Fitting a nanobody to the sulfur carrier protein ThiS

The site on ThiS posed a problem of mixed chemistry. Alanines, valines and a leucine lay along its strands and loops, offering small nonpolar surfaces, with glutamates close by and a glycine-rich tail at the end of the chain. A binder had to cover the greasy parts while accommodating the charges and exposed backbone beside them.

The target sequence was: MNISVNGEPRQVAPGTPLDDVVRTLTAAPSGVAAALNETVVPRTRWSSTSLAEGDRVEILTAVQGG

The starting nanobody was: QVQLQESGGGLEQPGGSLRLSCATSGVGVVPVSNGWYRQAPGKQRELVATFGLAGRKDYADFVEGRFTISRDNAKNTVYLQMNGLRPEDTAVYYCHAEMYDLDTEELSDYWGQGTQVTVSS

A model of the two together, with the target as the first chain:
């Protein structure tokens, strides 16, 4: 099925959880947020959030303060 | 903890240009959206432009293609490029951010103190 991740097309298996997609993009998930269709998904729900055809995923990094 | 700092305002002639900047500092927060608002004397604060998730940009109708919002993620800075300035653009311009806290999982709004833009008549 086709989704987008940070605006780029990606194919994943049907029923792929959001957690799997986050892990392919970062080794440090504690420093990111994930949004699905413009709504932030709390980290505790990533593994129980299944992706669907046409979903838009954004992986957002924290402000790097000084 | 989270701070927004505007800069780049000033006095300009009609038809001129200015670039406003909004630098963000903070720890453990993620910008979900950024925006620019303005308030002219005797008027209510009004939205100018937003920069949302996936880089979606939206503009108020009065912008008429003259302003462009952008974000430099490496610098944690949002810009408003203002071209074709008119006297009616005279206002204090405020930056806004909606931030998601990675620890508390709460969204909160933050505002800068504003920067004055004056366009001579």

All structures and binding effects described here were computed, and none was measured at the bench. Numbering runs sequentially along each chain, not by an antibody scheme. Target residues are always marked "ThiS" or "target"; the rest belong to the nanobody.

In the starting model, G26 and V29 made backbone hydrogen bonds to ThiS G65 and V63, respectively, and T24, V29, P31 and N76 gathered around target V63. V30 and L53 shared target L60, while CDR3 reached from target G31 across to P42. This design was the current lead at the outset.

The first step was Y100→E, in CDR3, where the tyrosine lay against ThiS A33 and V40. It was expected to hurt badly. No reliable binding pose emerged, probably because a carboxylate was a poor substitute for a ring on that nonpolar patch.

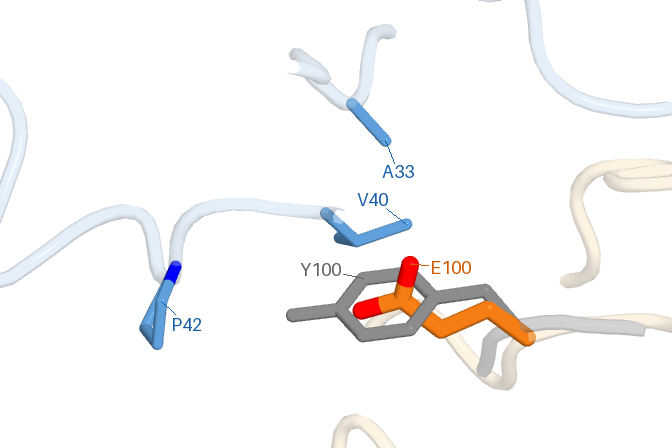
Y100→E near ThiS A33, V40 and P42, with the old side chain gray, the new one orange and target residues blue. In every panel, a dashed line is a polar contact in that particular model; the text counts only contacts that most of the models share.

Next came V29→L + P31→L + L107→E. Both CDR1 residues rested on target V63, while L107 in CDR3 had no lasting contact. The set was expected to hurt greatly, and the complex could not be placed with confidence. The leucines may have disturbed the backbone pairing with the tail, but no edit was tested separately.

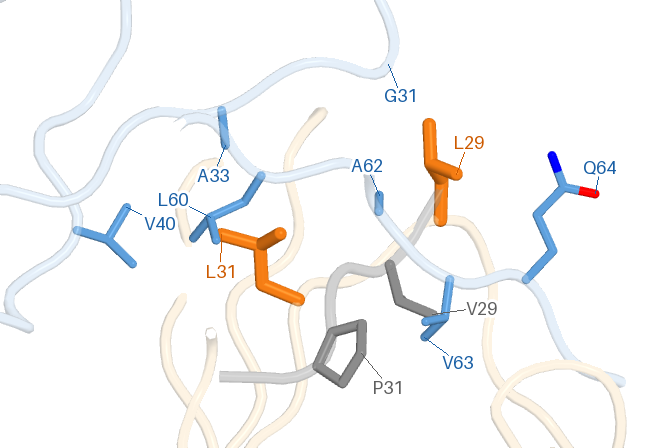
P31→L and V29→L, with ThiS L60, A62, V63 and Q64 among the residues drawn.

V29→T + V30→E + L53→P changed the valine paired with ThiS V63, the valine touching target A33, L60 and A62, and the CDR2 leucine against target E38 and L60. This too was expected to hurt severely. With no dependable pose to inspect, charge in the nonpolar seat of V30 was only one plausible cause.

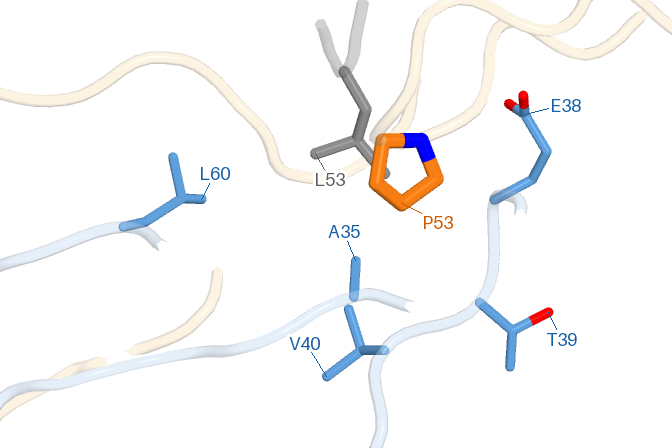
L53→P beside ThiS A35, E38, V40 and L60.

P31→I replaced the CDR1 proline lying on target V63. The edit was expected to help, and it entered the current lead. Isoleucine kept that contact, and L53 gained one with ThiS E58. A beta-branched side chain may have suited the extended backbone here, though the contacts alone did not settle why.

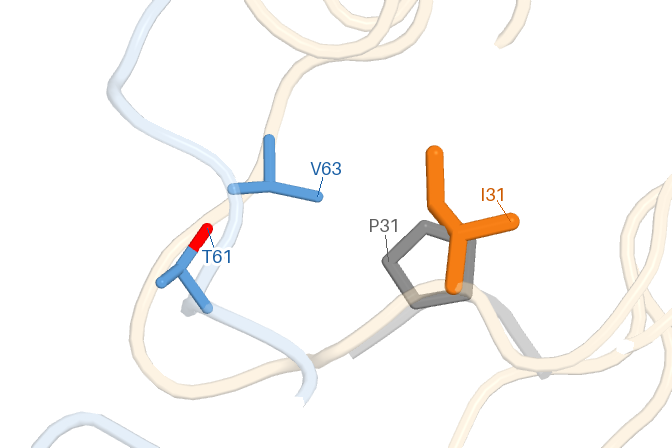
P31→I next to ThiS T61 and V63.

In CDR3, L102→Y altered a leucine nestled against target G31 and A33. The prediction was that it would hurt heavily. No convincing pose remained, suggesting that this surface, so close to the target backbone, did not suit a long, rigid ring.

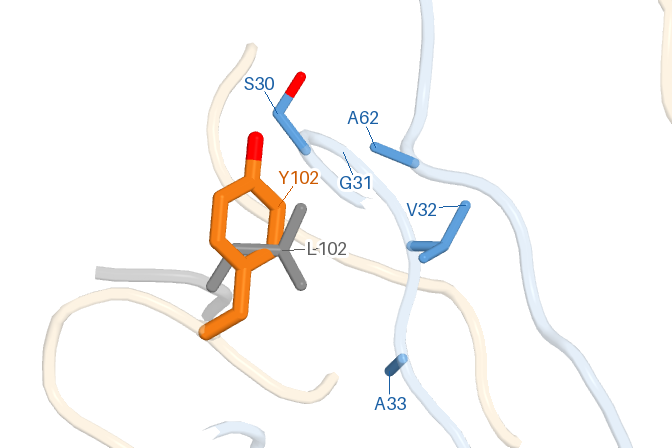
L102→Y with ThiS S30, G31, V32, A33 and A62.

The following step combined V29→T + A54→K + L102→E. V29 paired with ThiS V63, A54 in CDR2 grazed target E58, and L102 covered target G31 and A33. Together they were expected to hurt a great deal, leaving the pose uncertain. Making nonpolar contacts polar probably outweighed any attraction between the lysine and the target's glutamate.

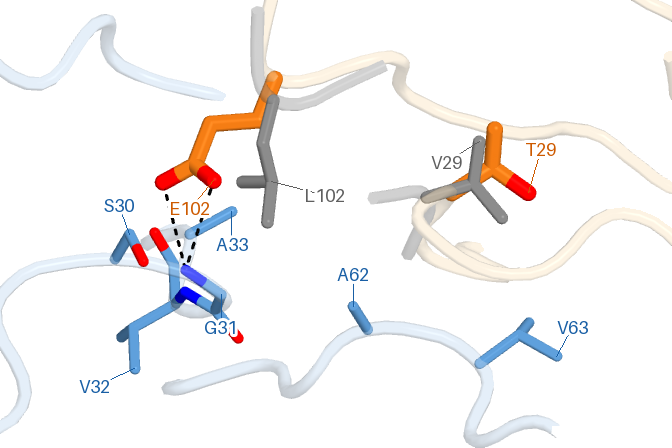
L102→E and V29→T around ThiS G31, A33, A62 and V63.

Y100→W returned to the tyrosine on target A33 and V40. Tryptophan was expected to help and was carried forward. It lay against ThiS V40 and P42, and E105 gained a hydrogen bond to the backbone of target R43. Set beside the glutamate result, this suggested a position that favored a broad, largely nonpolar face.

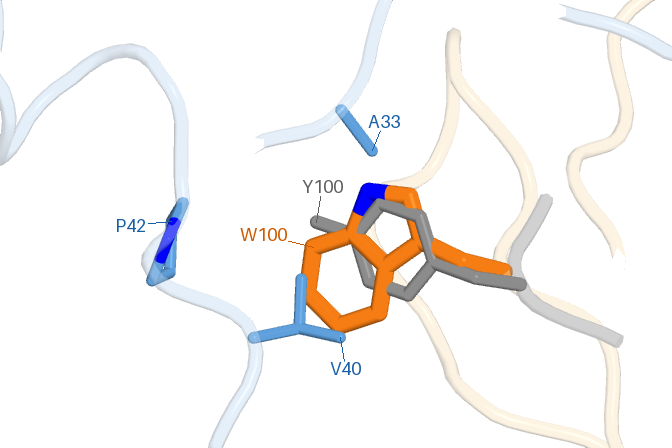
Y100→W beside ThiS A33, V40 and P42.

Then came V32→T + L53→F + L102→K. The nanobody's V32, in CDR1, touched target V40; L53 met target E38 and L60; and L102 spanned target G31, V32 and A33. The combination was expected to hurt sharply. It gave no trustworthy pose, and added polarity or added bulk could have been responsible.

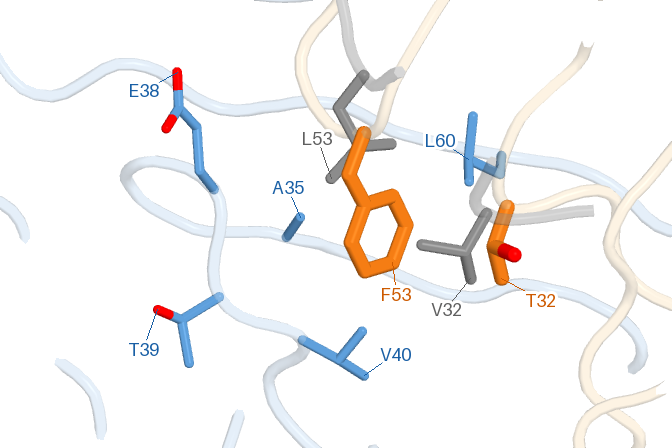
L53→F and V32→T near ThiS A35, E38, V40 and L60.

V30→L lengthened the valine seated among ThiS A33, L60 and A62 by one carbon. That edit was expected to hurt badly, and the model no longer settled on a binding mode. Since leucine is also hydrophobic, the position apparently demanded a particular size and branching.

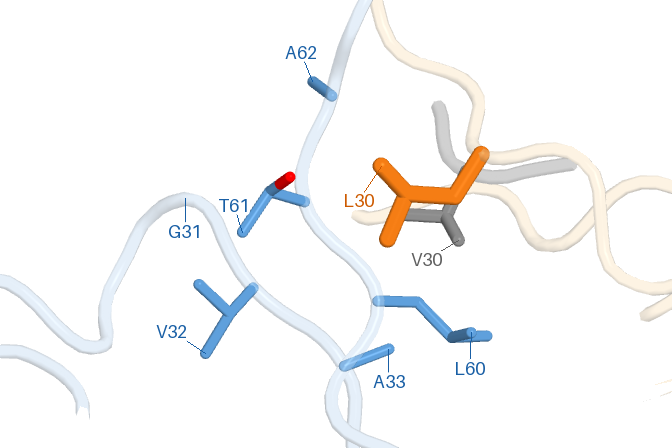
V30→L among ThiS A33, L60, T61 and A62.

I31→L + L53→P + A54→L involved residues resting on target V63, lying against target E38 and L60, and brushing target E58, respectively. The step was expected to hurt. L54 reached ThiS E38, R56 and E58, and W100 picked up target A33, but L31 only skimmed the surface and P53 traded target L60 for A35. V30 also lost target A62, and L102 lost target A33. The new contacts seemingly did not repay the looser nonpolar packing.

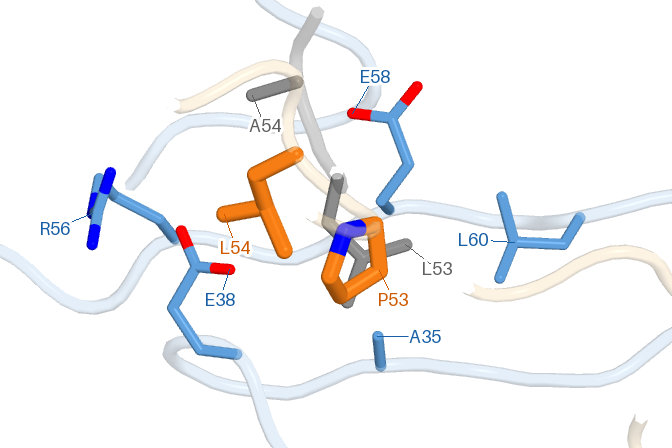
L53→P and A54→L with ThiS A35, E38, R56, E58 and L60.

In I31→L + R56→E + L102→F, the isoleucine sat on ThiS V63, the CDR2 arginine just reached target E38, and the leucine covered target G31 through A33. These edits were expected to hurt greatly. F102 kept the leucine's contacts and added target A62, which V30 lost, while L53 and A54 gained some packing. L31 hardly met target V63, and E56 put a negative charge near target E38. Repulsion and poorer fit may both have contributed.

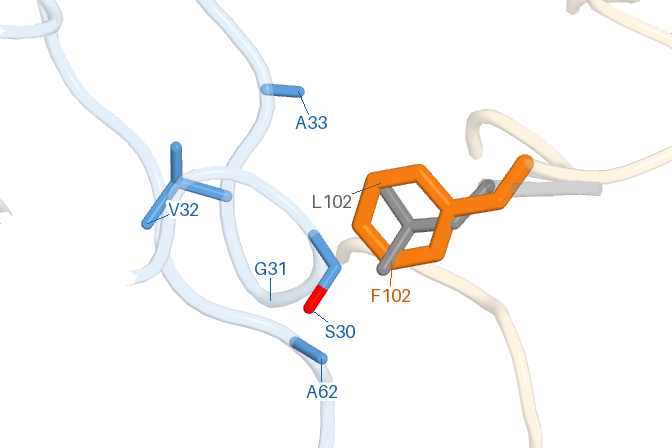
L102→F against ThiS G31, V32, A33 and A62.

A54→G + G55→S + L107→F changed an alanine in glancing contact with target E58 and two residues with no steady partner. This set was expected to help, so it became part of the current lead. The G54 backbone hydrogen-bonded to ThiS E58, S55 lightly touched the same glutamate, F107 settled on target V40, and L53 added target A35. The gain could have come from the reshaped CDR2 turn, the new ring, or both.

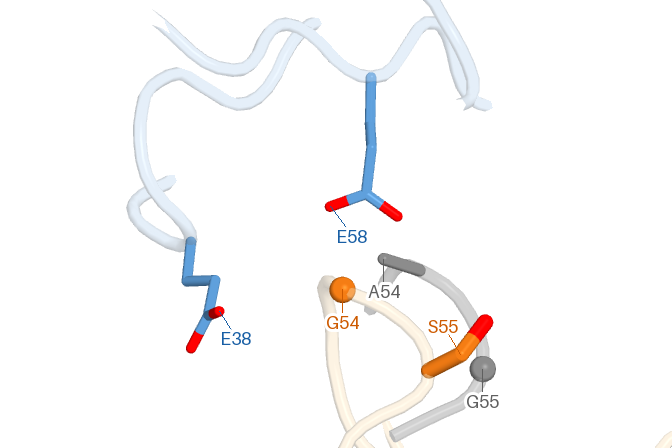
A54→G and G55→S near ThiS E38 and E58.

S33→E altered a CDR1 serine that had no regular contact with ThiS. It was expected to make little difference and was not kept. The glutamate likewise found no partner.

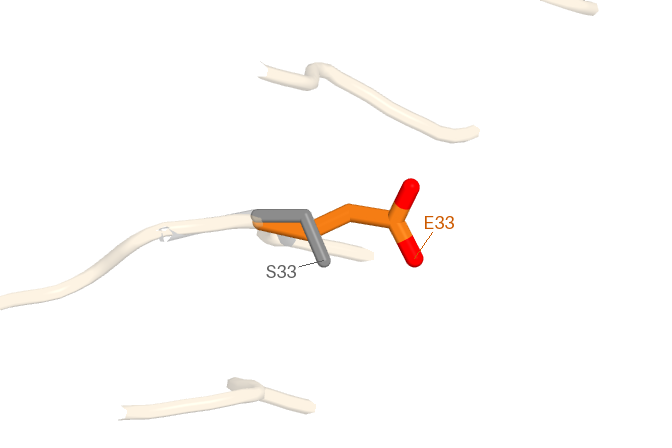
S33→E, with no target residue near enough to draw.

E98→K + E106→R + S108→V changed CDR3 residues that also stood clear of the target. Predicted binding stayed about level, so the current lead remained. None of the replacements engaged ThiS, which probably explained why even charge reversals were tolerated.

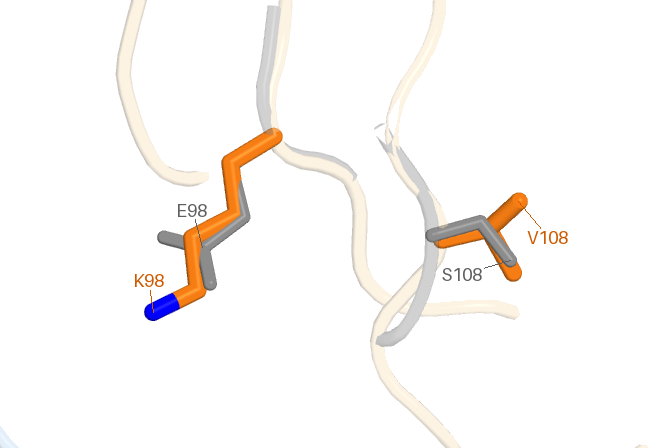
E98→K and S108→V, with no target residue within drawing range.

K57→R exchanged a CDR2 lysine lacking any stable target contact. The edit was expected neither to help nor to hurt, and was left behind. Arginine preserved the charge and stayed off the interface.

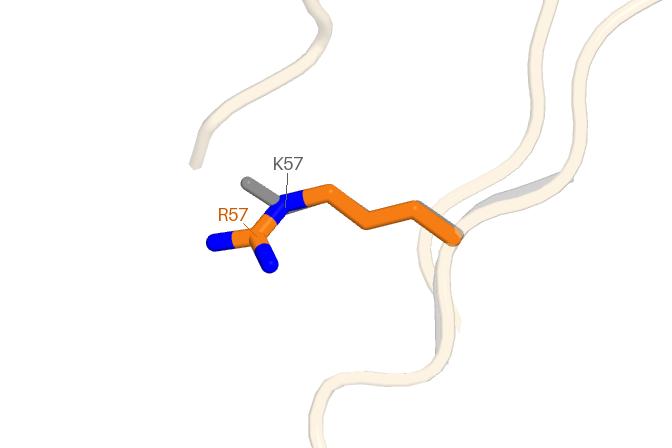
K57→R, shown without any nearby target residue.

L102→Y was then tried on the updated lead, where the leucine still covered ThiS G31, V32 and A33. Again it was expected to hurt severely. This time a pose survived: tyrosine touched target S30, G31 and A62 but left V32 and A33, and E105 lost its hydrogen bond to target R43. The ring apparently could not take the leucine's seat and shifted the loop.

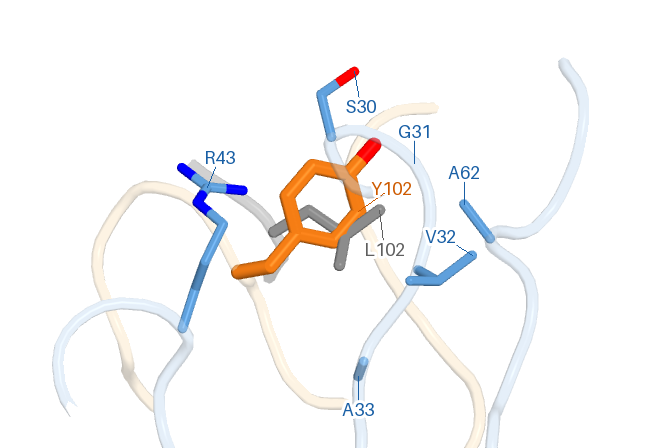
L102→Y with ThiS S30, G31, V32, A33, R43 and A62.

The best design carried P31→I + A54→G + G55→S + Y100→W + L107→F. It was predicted to bind far better than the start, with moderate confidence in the modelled interface.

Its sequence was: QVQLQESGGGLEQPGGSLRLSCATSGVGVVIVSNGWYRQAPGKQRELVATFGLGSRKDYADFVEGRFTISRDNAKNTVYLQMNGLRPEDTAVYYCHAEMWDLDTEEFSDYWGQGTQVTVSS

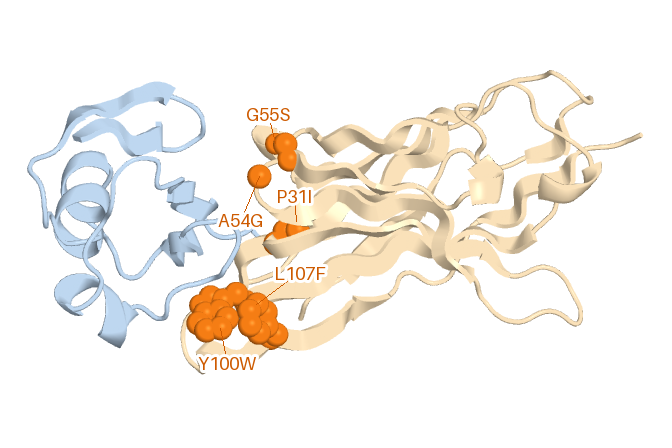
The final complex, with ThiS pale blue, the nanobody pale orange and side chains that differ from the start as orange spheres.

The predictions favored a CDR1 that paired its backbone with the ThiS tail through G26 and V29, with isoleucine at 31 on target V63. Around target A33 they favored closely fitted aliphatic side chains, valine at 30 and leucine at 102. Target V40 and P42 suited tryptophan at 100, with F107 also on target V40 and E105 bonded to the backbone of target R43. At the acidic edge, the favored design kept L53 on target L60, offered the G54 backbone to target E58, and formed a salt bridge from R56 to target E38. The predictions argued against extra bulk at 30 or 102 and acid at 100 and, less firmly because those edits came in groups, against charge at 30 or 102, leucine at 31 and acid at 56. Edits that stayed away from the interface offered no predicted gain.